Biochemist: The target is a GIY-YIG domain-containing protein, with this sequence: MTAAVYMLRCADGSYYVGSTSAEDRERRLLEHQSGAYRGYTYSRRPVELVWSEEFDRLTDAYAAEHQIKGWSRAKKEALIRGDWAAIRELAKRR

The binder is an antibody Fv that starts as: VH: QVQLQQSGPRLVRPSQTLSLTCAISGDSGSFTRFKWSWIRQSPSRGLEWLGRTVFSIRWRNYYAVSVKSRITVNPDTSRNQFTLQLNSVTPEDTALYYCARMPKPTSLRKESHYWGQGTLVTVSS VL: QSALTQPASVSGSPGQSITISCTGTSSEDVDIDSASWYQQHPDKAPKVLLYDVSKRPSGVSSRFSGSKSGNTASLTISGLQAEDQADYHCSSRTSDGGEVFGGGTKLTVL

Structure prediction before any mutation:
Amino acid sequence: MTAAVYMLRCADGSYYVGSTSAEDRERRLLEHQSGAYRGYTYSRRPVELVWSEEFDRLTDAYAAEHQIKGWSRAKKEALIRGDWAAIRELAKRR
Amino acid sequence: QVQLQQSGPRLVRPSQTLSLTCAISGDSGSFTRFKWSWIRQSPSRGLEWLGRTVFSIRWRNYYAVSVKSRITVNPDTSRNQFTLQLNSVTPEDTALYYCARMPKPTSLRKESHYWGQGTLVTVSS
Amino acid sequence: QSALTQPASVSGSPGQSITISCTGTSSEDVDIDSASWYQQHPDKAPKVLLYDVSKRPSGVSSRFSGSKSGNTASLTISGLQAEDQADYHCSSRTSDGGEVFGGGTKLTVL
Repeated sequence: MTAAVYMLRCADGSYYVGSTSAEDRERRLLEHQSGAYRGYTYSRRPVELVWSEEFDRLTDAYAAEHQIKGWSRAKKEALIRGDWAAIRELAKRR
Repeated sequence: QVQLQQSGPRLVRPSQTLSLTCAISGDSGSFTRFKWSWIRQSPSRGLEWLGRTVFSIRWRNYYAVSVKSRITVNPDTSRNQFTLQLNSVTPEDTALYYCARMPKPTSLRKESHYWGQGTLVTVSS
Repeated sequence: QSALTQPASVSGSPGQSITISCTGTSSEDVDIDSASWYQQHPDKAPKVLLYDVSKRPSGVSSRFSGSKSGNTASLTISGLQAEDQADYHCSSRTSDGGEVFGGGTKLTVL
């Protein structure tokens, strides 16, 4: 089963990180936009998909979601750009 | 214009390690945007996926159950290549070996799929 | 052996449409939503025609289309041409993150 980890930019400029099955990805995004999901993004709509990655195994996706949620804003922004050199450099500044 | 150029031995003795290299030419693009796979083909078994390496936050490896105890697939980004090592080979490992580069589904670029030319490897005394 | 079943052969005449099936023998082990199709001419490497059931890479003719129903993916070739005579393979991801190929289908253009 294929999973996706995704990042949304919220209206207040904050970032939300979530995961879903690959087949549910579009539905999950619509739930965030429409307000069907009452969590973090509800009061911060509209949201924009700014990064996504598929994982060939579900457990790898869950681990990656957990890891990225803990990243600083600067690392999340470097991820959106695909700038892995910046991510490695920012990890040294913990 | 992108080409996957395979190299490695064509004859390997039983119990030895089969090592193949797949070098990419015509594109100096990022290795992290692609999936890097090894597949083999024989008349008796047809196409058989062996494994892949792919960067998803870190390099991740996925291997076929039939070979997972013996296989290693590694990216070598500094030499613009990736490799297959298959330990403890037997004559049943005789096959035509292919490397392949496939785009990730989440890529925003419209990248093509590429396969190498194939390397026929015979495992025999 | 293979968790994907294909017919051994199919045939058609130029201009017709043909369909090749690829059926998972266990839906828990094979994710048919990830089905891919490959065309292979004699002495050539396989070429990807479709991935994720129906997505076509750049440069693949729209004569090749894909669909699924239940645990079966289908490749349809419309406007059959002589150069379509080849072997066709399906593949799908497995639950452990790997992949499996079907046994292949030989297409003959009459």

Where do they meet?

Structural biologist: At a site pairing a hydrophobic patch, around W51, F55, I68, W71 and W84, with the acidic E53, E54, D56 and D60. Target residues have no prefix; H: and L: mark the binder's heavy and light chains, each numbered sequentially. Every structure and binding effect here, however plausible, is computed rather than measured.

Biochemist: Take F to R at position H:55, D to G at L:96 and G to S at L:97. The originals rest on W84, graze R57 and graze D56, respectively. True or false: predicted binding changes very little.

Structural biologist: False; it deteriorates sharply, and no reliable pose emerges. Losing the ring against W84 may matter, but three mutations share the blame.

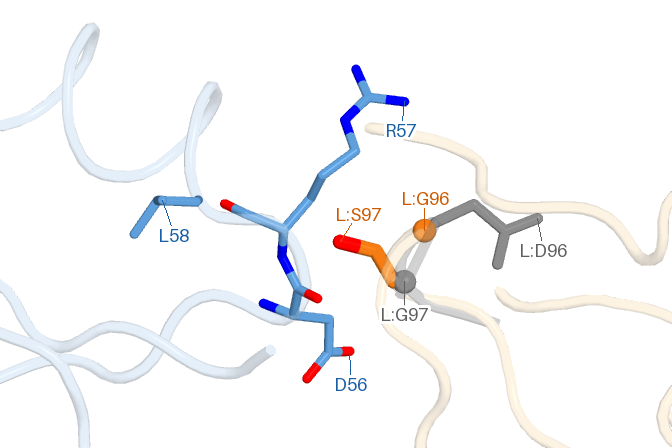
Mutations at L:96 and L:97 are overlaid on the earlier pose near D56, R57 and L58, with old side chains gray, new orange and target blue. Only one of the repeated predictions is pictured each time, with dashes for its possible hydrogen bonds; only those that persist from model to model count as bonds in the text.

Biochemist: H:R58 has no stable contact. True or false: R to F at position H:58 would favor binding.

Structural biologist: False; it is predicted to disfavor binding. The ring merely brushes Q67, which doesn't explain the loss.

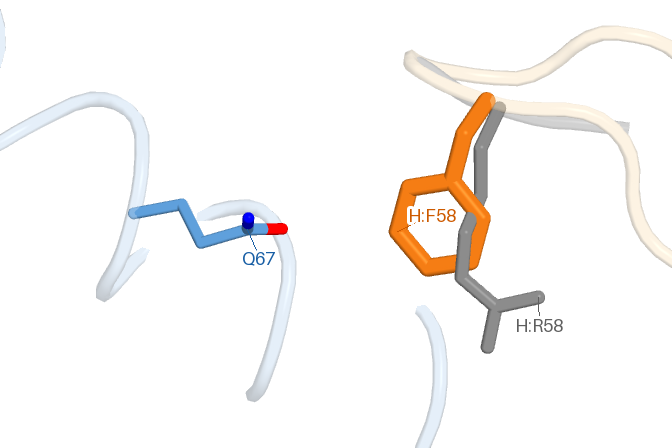
R to F at H:58 appears with Q67.

Biochemist: H:S107 also lacks a stable contact. Does S to F at position H:107 give the target a stronger partner?

Structural biologist: No, an equivalent one in the model. The ring lies against R25, E26 and L49, a partly charged surface that may reward burial poorly.

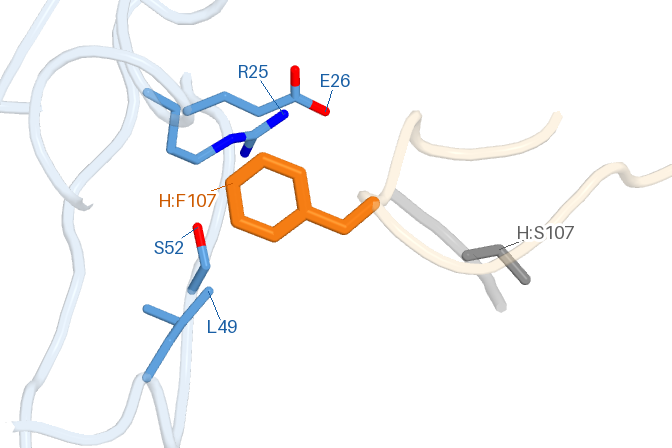
S to F at H:107 appears near R25, E26 and L49, with the old binder overlaid on the new pose.

Biochemist: Consider F to I at position H:55, S to M at H:56 and T to L at H:106, replacing residues that touch W84, F55 and E54. Does this variant retain, exceed or fall short of the running best's binding?

Structural biologist: It is predicted to fall far short. Without a dependable pose, contacts can't identify the cause.

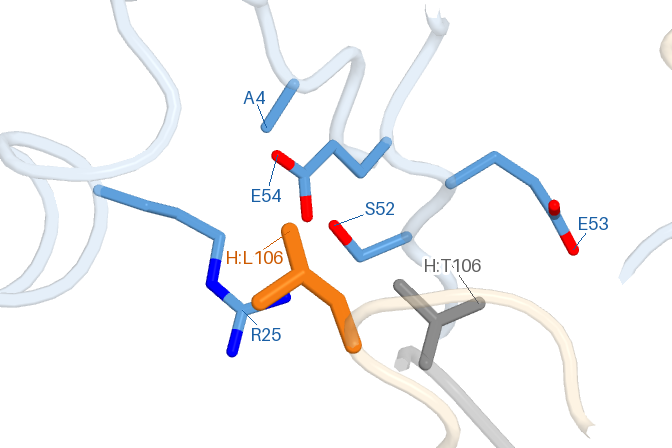
T to L at H:106 appears near S52, E53 and E54.

Biochemist: What's the verdict on F to E at position H:55 alone, replacing the ring on W84?

Structural biologist: Unfavorable, with much weaker predicted binding and no settled pose. A charged carboxylate is probably a poor substitute for a nonpolar ring against tryptophan.

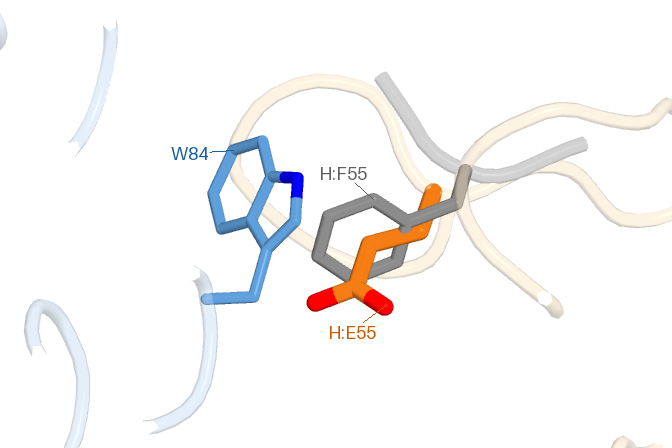
F to E at H:55 is shown with W84.

Biochemist: H:I57 nestles among W51, F55, I68, W71 and W84. Should I to M at position H:57 be considered a gain-of-binding variant?

Structural biologist: No, the computed effect is neutral. Methionine keeps those neighbors and adds A64, suggesting the patch accepts different aliphatic shapes.

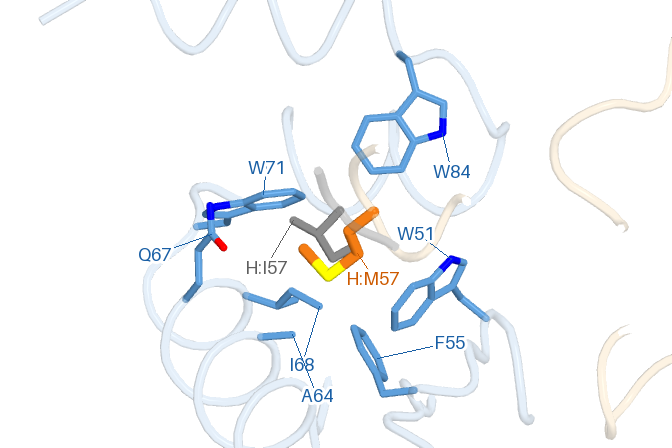
I to M at H:57 sits among W51, F55, A64, I68, W71 and W84.

Biochemist: Now F to Y at position H:55, T to R at H:106 and R to K at L:93. The originals touch W84, touch E54 and hydrogen-bond to T2. True or false: binding changes very little.

Structural biologist: False; predicted binding deteriorates. Two mutations are conservative, yet the pose becomes uncertain, and none can be singled out.

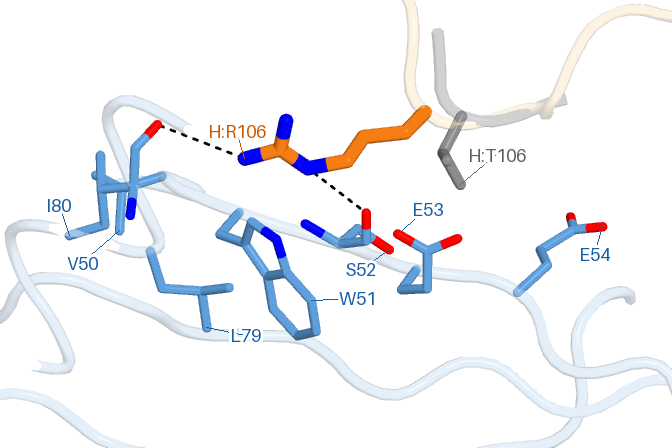
T to R at H:106 is drawn with S52, E53 and E54.

Biochemist: Take I to L at position H:57, in the hydrophobic patch, with D to A at L:31 and S to Y at L:95, which skim M1 and R57. True or false: these would favor binding.

Structural biologist: False; modelled binding is about the same. Leucine gains A64 but loses W71, L:A31 still skims M1, and L:Y95 leans on M1. These may be even trades. The starting design remains the running best.

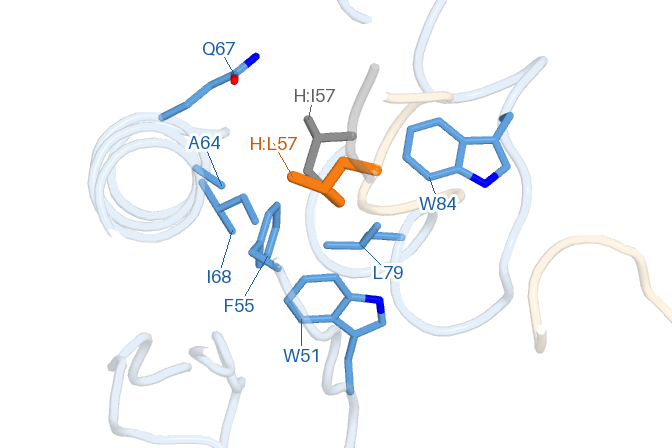
I to L at H:57 sits among W51, F55, A64, I68 and W84.

Biochemist: Combine R to F at position H:58, P to Y at H:105 and S to F at H:107. Of the originals, only the proline contacts the target, lightly, at E54. Does the target get a stronger partner?

Structural biologist: Yes, a stronger one by prediction, and it becomes the running best. H:Y105 hydrogen-bonds to E53 and lies against E53 and E54, while H:T106 loses its packing on E54. H:F107 grazes R25 and E54; H:F58 has no lasting contact. Neither phenylalanine helps alone, which points toward tyrosine, though the three could cooperate.

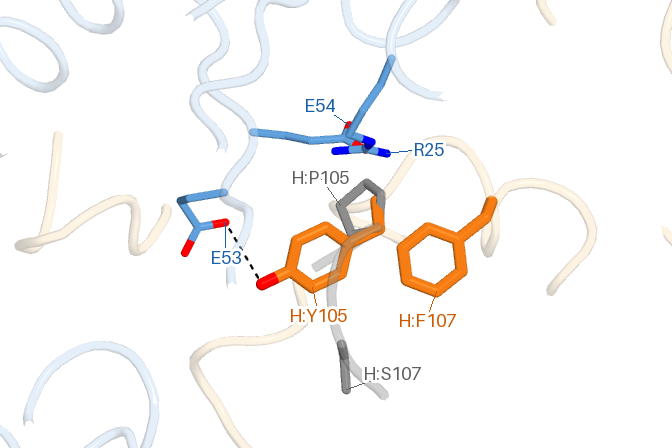
P to Y at H:105 and S to F at H:107 appear with R25, E53 and E54.

Biochemist: Y to G at position H:105 removes that ring from E53 and E54. Does the variant retain, exceed or fall short of the running best's binding?

Structural biologist: It falls short in the prediction. Glycine only brushes E54, and L:D33 comes near the similarly charged E23. The tyrosine apparently contributes, though glycine may also loosen the loop.

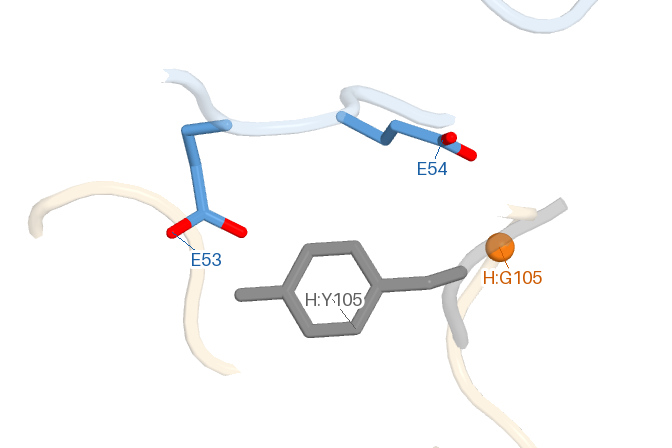
Y to G at H:105 appears with E53 and E54.

Biochemist: H:L108 makes no consistent contact. What's the verdict on L to G at position H:108?

Structural biologist: Favorable: predicted binding improves, and the mutation is carried forward. Glycine has no consistent contact either, but H:Y105 trades its side-chain contacts with E53 and E54 for A22 and E23, and H:K104 settles against E54. The benefit is probably indirect, through rearrangement of CDR-H3.

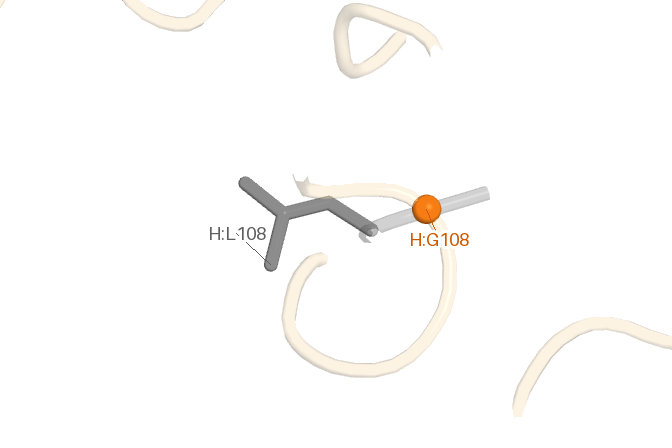
L to G at H:108 is shown with no target residue close enough to draw.

Biochemist: Consider S to K at position H:56, K to Y at H:110 and G to L at L:98. Only the serine engages the target, touching F55 and hydrogen-bonding to the E54 backbone. Is this a gain-of-binding variant?

Structural biologist: No, it is expected to lose binding. H:K56 keeps those contacts and adds packing on E53 and E54; the other two stay unengaged. Salt bridges from H:K35 to D56 and H:K104 to E53 disappear, possibly without enough compensation.

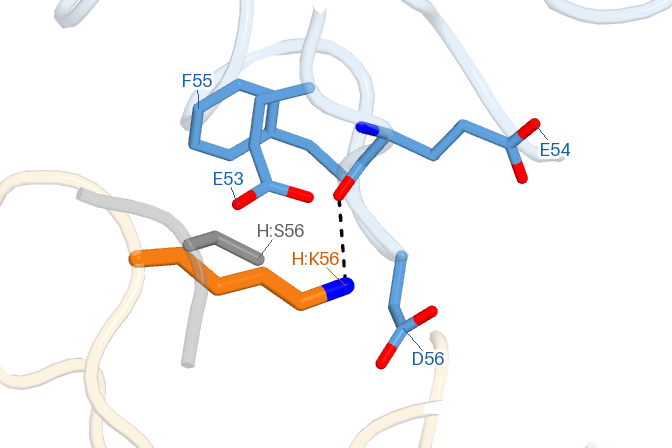
S to K at H:56 appears with E53, E54, F55 and D56.

Biochemist: Take K to R at position H:104, T to R at H:106 and R to K at L:93. Currently H:K104 pairs with E53 and touches E54, H:T106 hydrogen-bonds to E54, and L:R93 bonds to T2 and D56. True or false: binding changes very little.

Structural biologist: False; computed binding deteriorates. Both new arginines form salt bridges to E53, and H:R104 also to E54, but L:K93 scarcely reaches T2 or D56. Losing the light-chain arginine's salt bridge and hydrogen bonds may outweigh those gains.

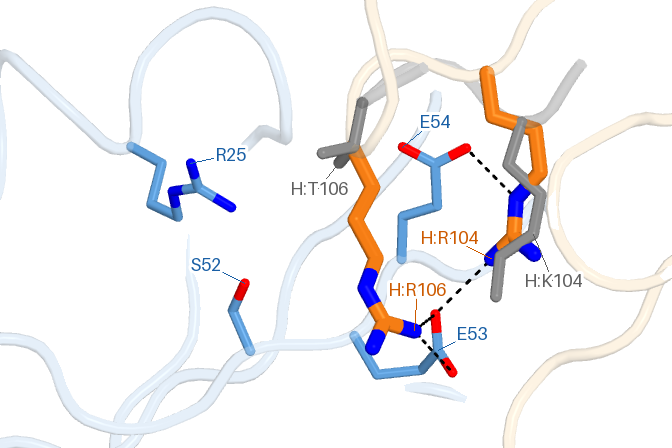
K to R at H:104 and T to R at H:106 appear near E53 and E54.

Biochemist: Now K to Y at position H:104, Y to A at H:105 and D to Q at L:96. The originals pair with E53, rest on A22 and E23, and make a backbone hydrogen bond to R57. True or false: these would favor binding.

Structural biologist: False; they strongly disfavor it in the model. H:Y104 touches E53 and hydrogen-bonds to the E54 backbone, but the other two make only glancing contacts. The pose shifts and H:R60 loses its salt bridge to D60, so the damage seems distributed.

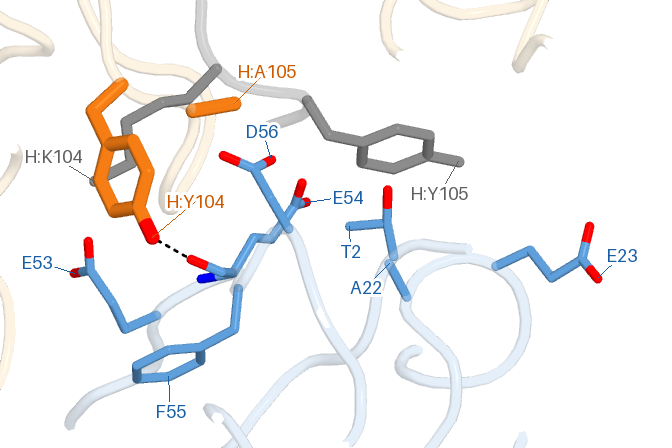
K to Y at H:104 and Y to A at H:105 appear with A22, E23, E53 and E54.

Biochemist: Combine R to I at position H:60, K to R at H:104 and T to S at H:106. H:R60 lies on F55 and pairs with D60; the others engage E53 and E54. Is that a stronger partner than the running best?

Structural biologist: No, a weaker one, as predicted. H:I60 touches F55 and D60 without the salt bridge, H:R104 still pairs with E53, and H:S106 touches E54 without threonine's hydrogen bonds. The combined polar losses may be responsible.

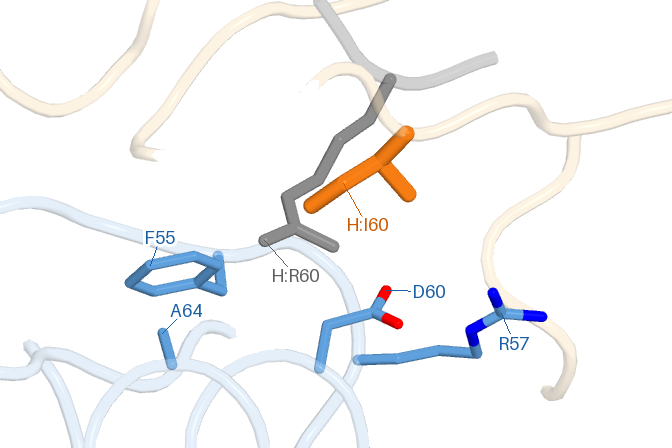
R to I at H:60 appears with F55, R57, D60 and A64.

Biochemist: Take S to K at position H:56, R to I at H:60 and G to A at L:97. The serine contacts E54 and F55, the arginine F55 and D60, and the glycine skims D56 and R57. Does this retain, exceed or fall short of the running best's binding?

Structural biologist: It is predicted to exceed it, and becomes the running best. H:K56 keeps serine's contacts and adds E53, H:I60 lies on F55 and D60, and L:A97 meets D56. The pose shifts, moving H:I57 off F55 and onto A64, I68 and W71. Better packing may offset the salt bridges lost at H:35, H:60 and H:104. Both heavy-chain mutations also occur in losing variants, so credit belongs to the combination.

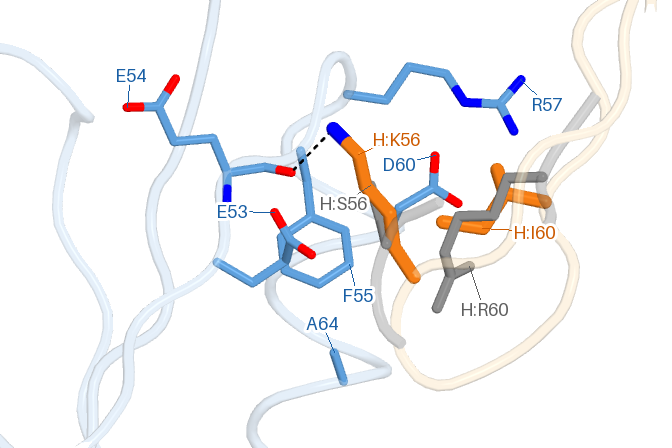
S to K at H:56 and R to I at H:60 appear with E53, E54, F55 and D60.

Biochemist: What's the verdict on F to W at position H:55, I to L at H:57 and K to Y at H:104? The originals rest on W84, fill the hydrophobic patch and graze E53.

Structural biologist: Unfavorable, with weaker modelled binding. H:W55 keeps W84, H:L57 adds L79, and H:Y104 hydrogen-bonds to D56. However, H:Y105, back on E53 in the running best, loses that hold, and H:N61 loses its backbone hydrogen bond to R57. Those losses may dominate.

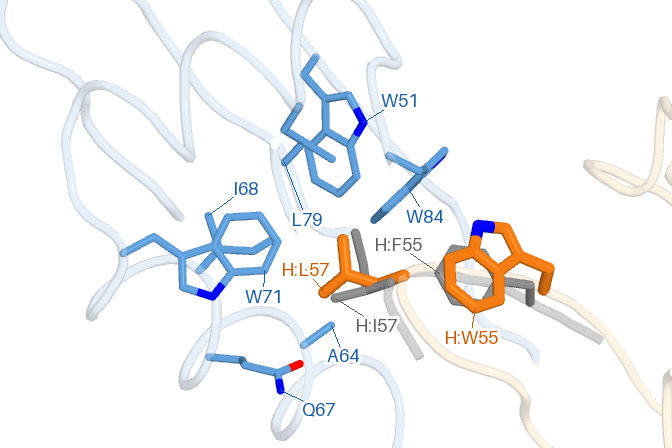
F to W at H:55 and I to L at H:57 appear with W51, I68, W71, L79 and W84.

Biochemist: H:R52 forms a salt bridge with D56. Should R to N at position H:52 count as a gain-of-binding variant?

Structural biologist: No, it loses predicted binding. Asparagine makes no lasting contact, presumably because it is short and uncharged. H:I57 also lets go of W71, and H:N61 of R57.

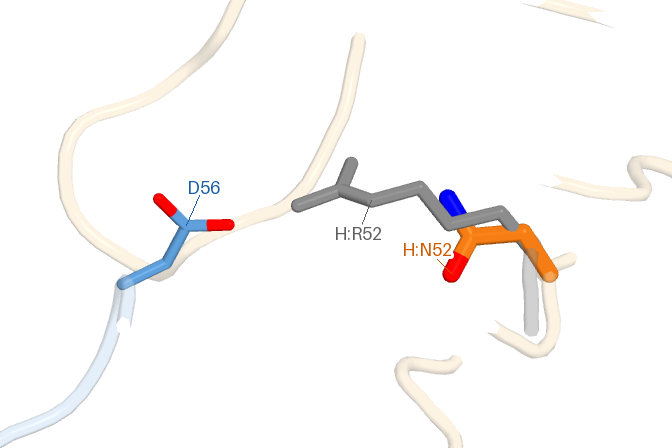
R to N at H:52 is shown with D56.

Biochemist: Which design is best overall?

Structural biologist: The one carrying H:K56, H:F58, H:I60, H:Y105, H:F107, H:G108 and L:A97. It is predicted to bind far better than the start, with a confidently modelled interface. Its sequence is: VH: QVQLQQSGPRLVRPSQTLSLTCAISGDSGSFTRFKWSWIRQSPSRGLEWLGRTVFKIFWINYYAVSVKSRITVNPDTSRNQFTLQLNSVTPEDTALYYCARMPKYTFGRKESHYWGQGTLVTVSS VL: QSALTQPASVSGSPGQSITISCTGTSSEDVDIDSASWYQQHPDKAPKVLLYDVSKRPSGVSSRFSGSKSGNTASLTISGLQAEDQADYHCSSRTSDAGEVFGGGTKLTVL

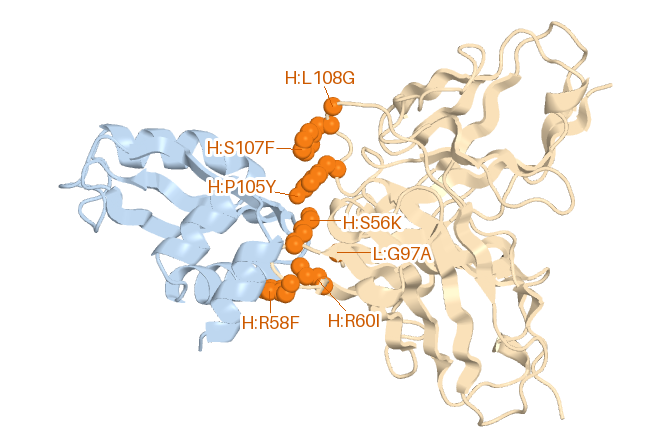
The final complex shows the target pale blue, the binder pale orange and the mutated side chains as orange spheres.

Biochemist: What does this target want from a binder?

Structural biologist: The predictions favor a hydrophobic CDR-H2 core: phenylalanine at H:55 against W84, and an aliphatic residue at H:57 among W51, A64, I68, W71 and W84, where methionine does about as well as isoleucine. Around it they favor arginines at H:52 and L:93 pairing with D56, and tyrosines at H:62 and H:105 hydrogen-bonding to D60 and E53. Glycine at H:108 seems to help indirectly. H:K56, H:I60, L:A97 and H:F58, which ends up on A63 and A64, are supported only in combination.

They argue against putting a charge at H:55, replacing the arginines that hold D56, or stripping the ring from H:105. Avoid chasing extra contacts or salt bridges for their own sake, since a local gain can come with losses elsewhere in the interface.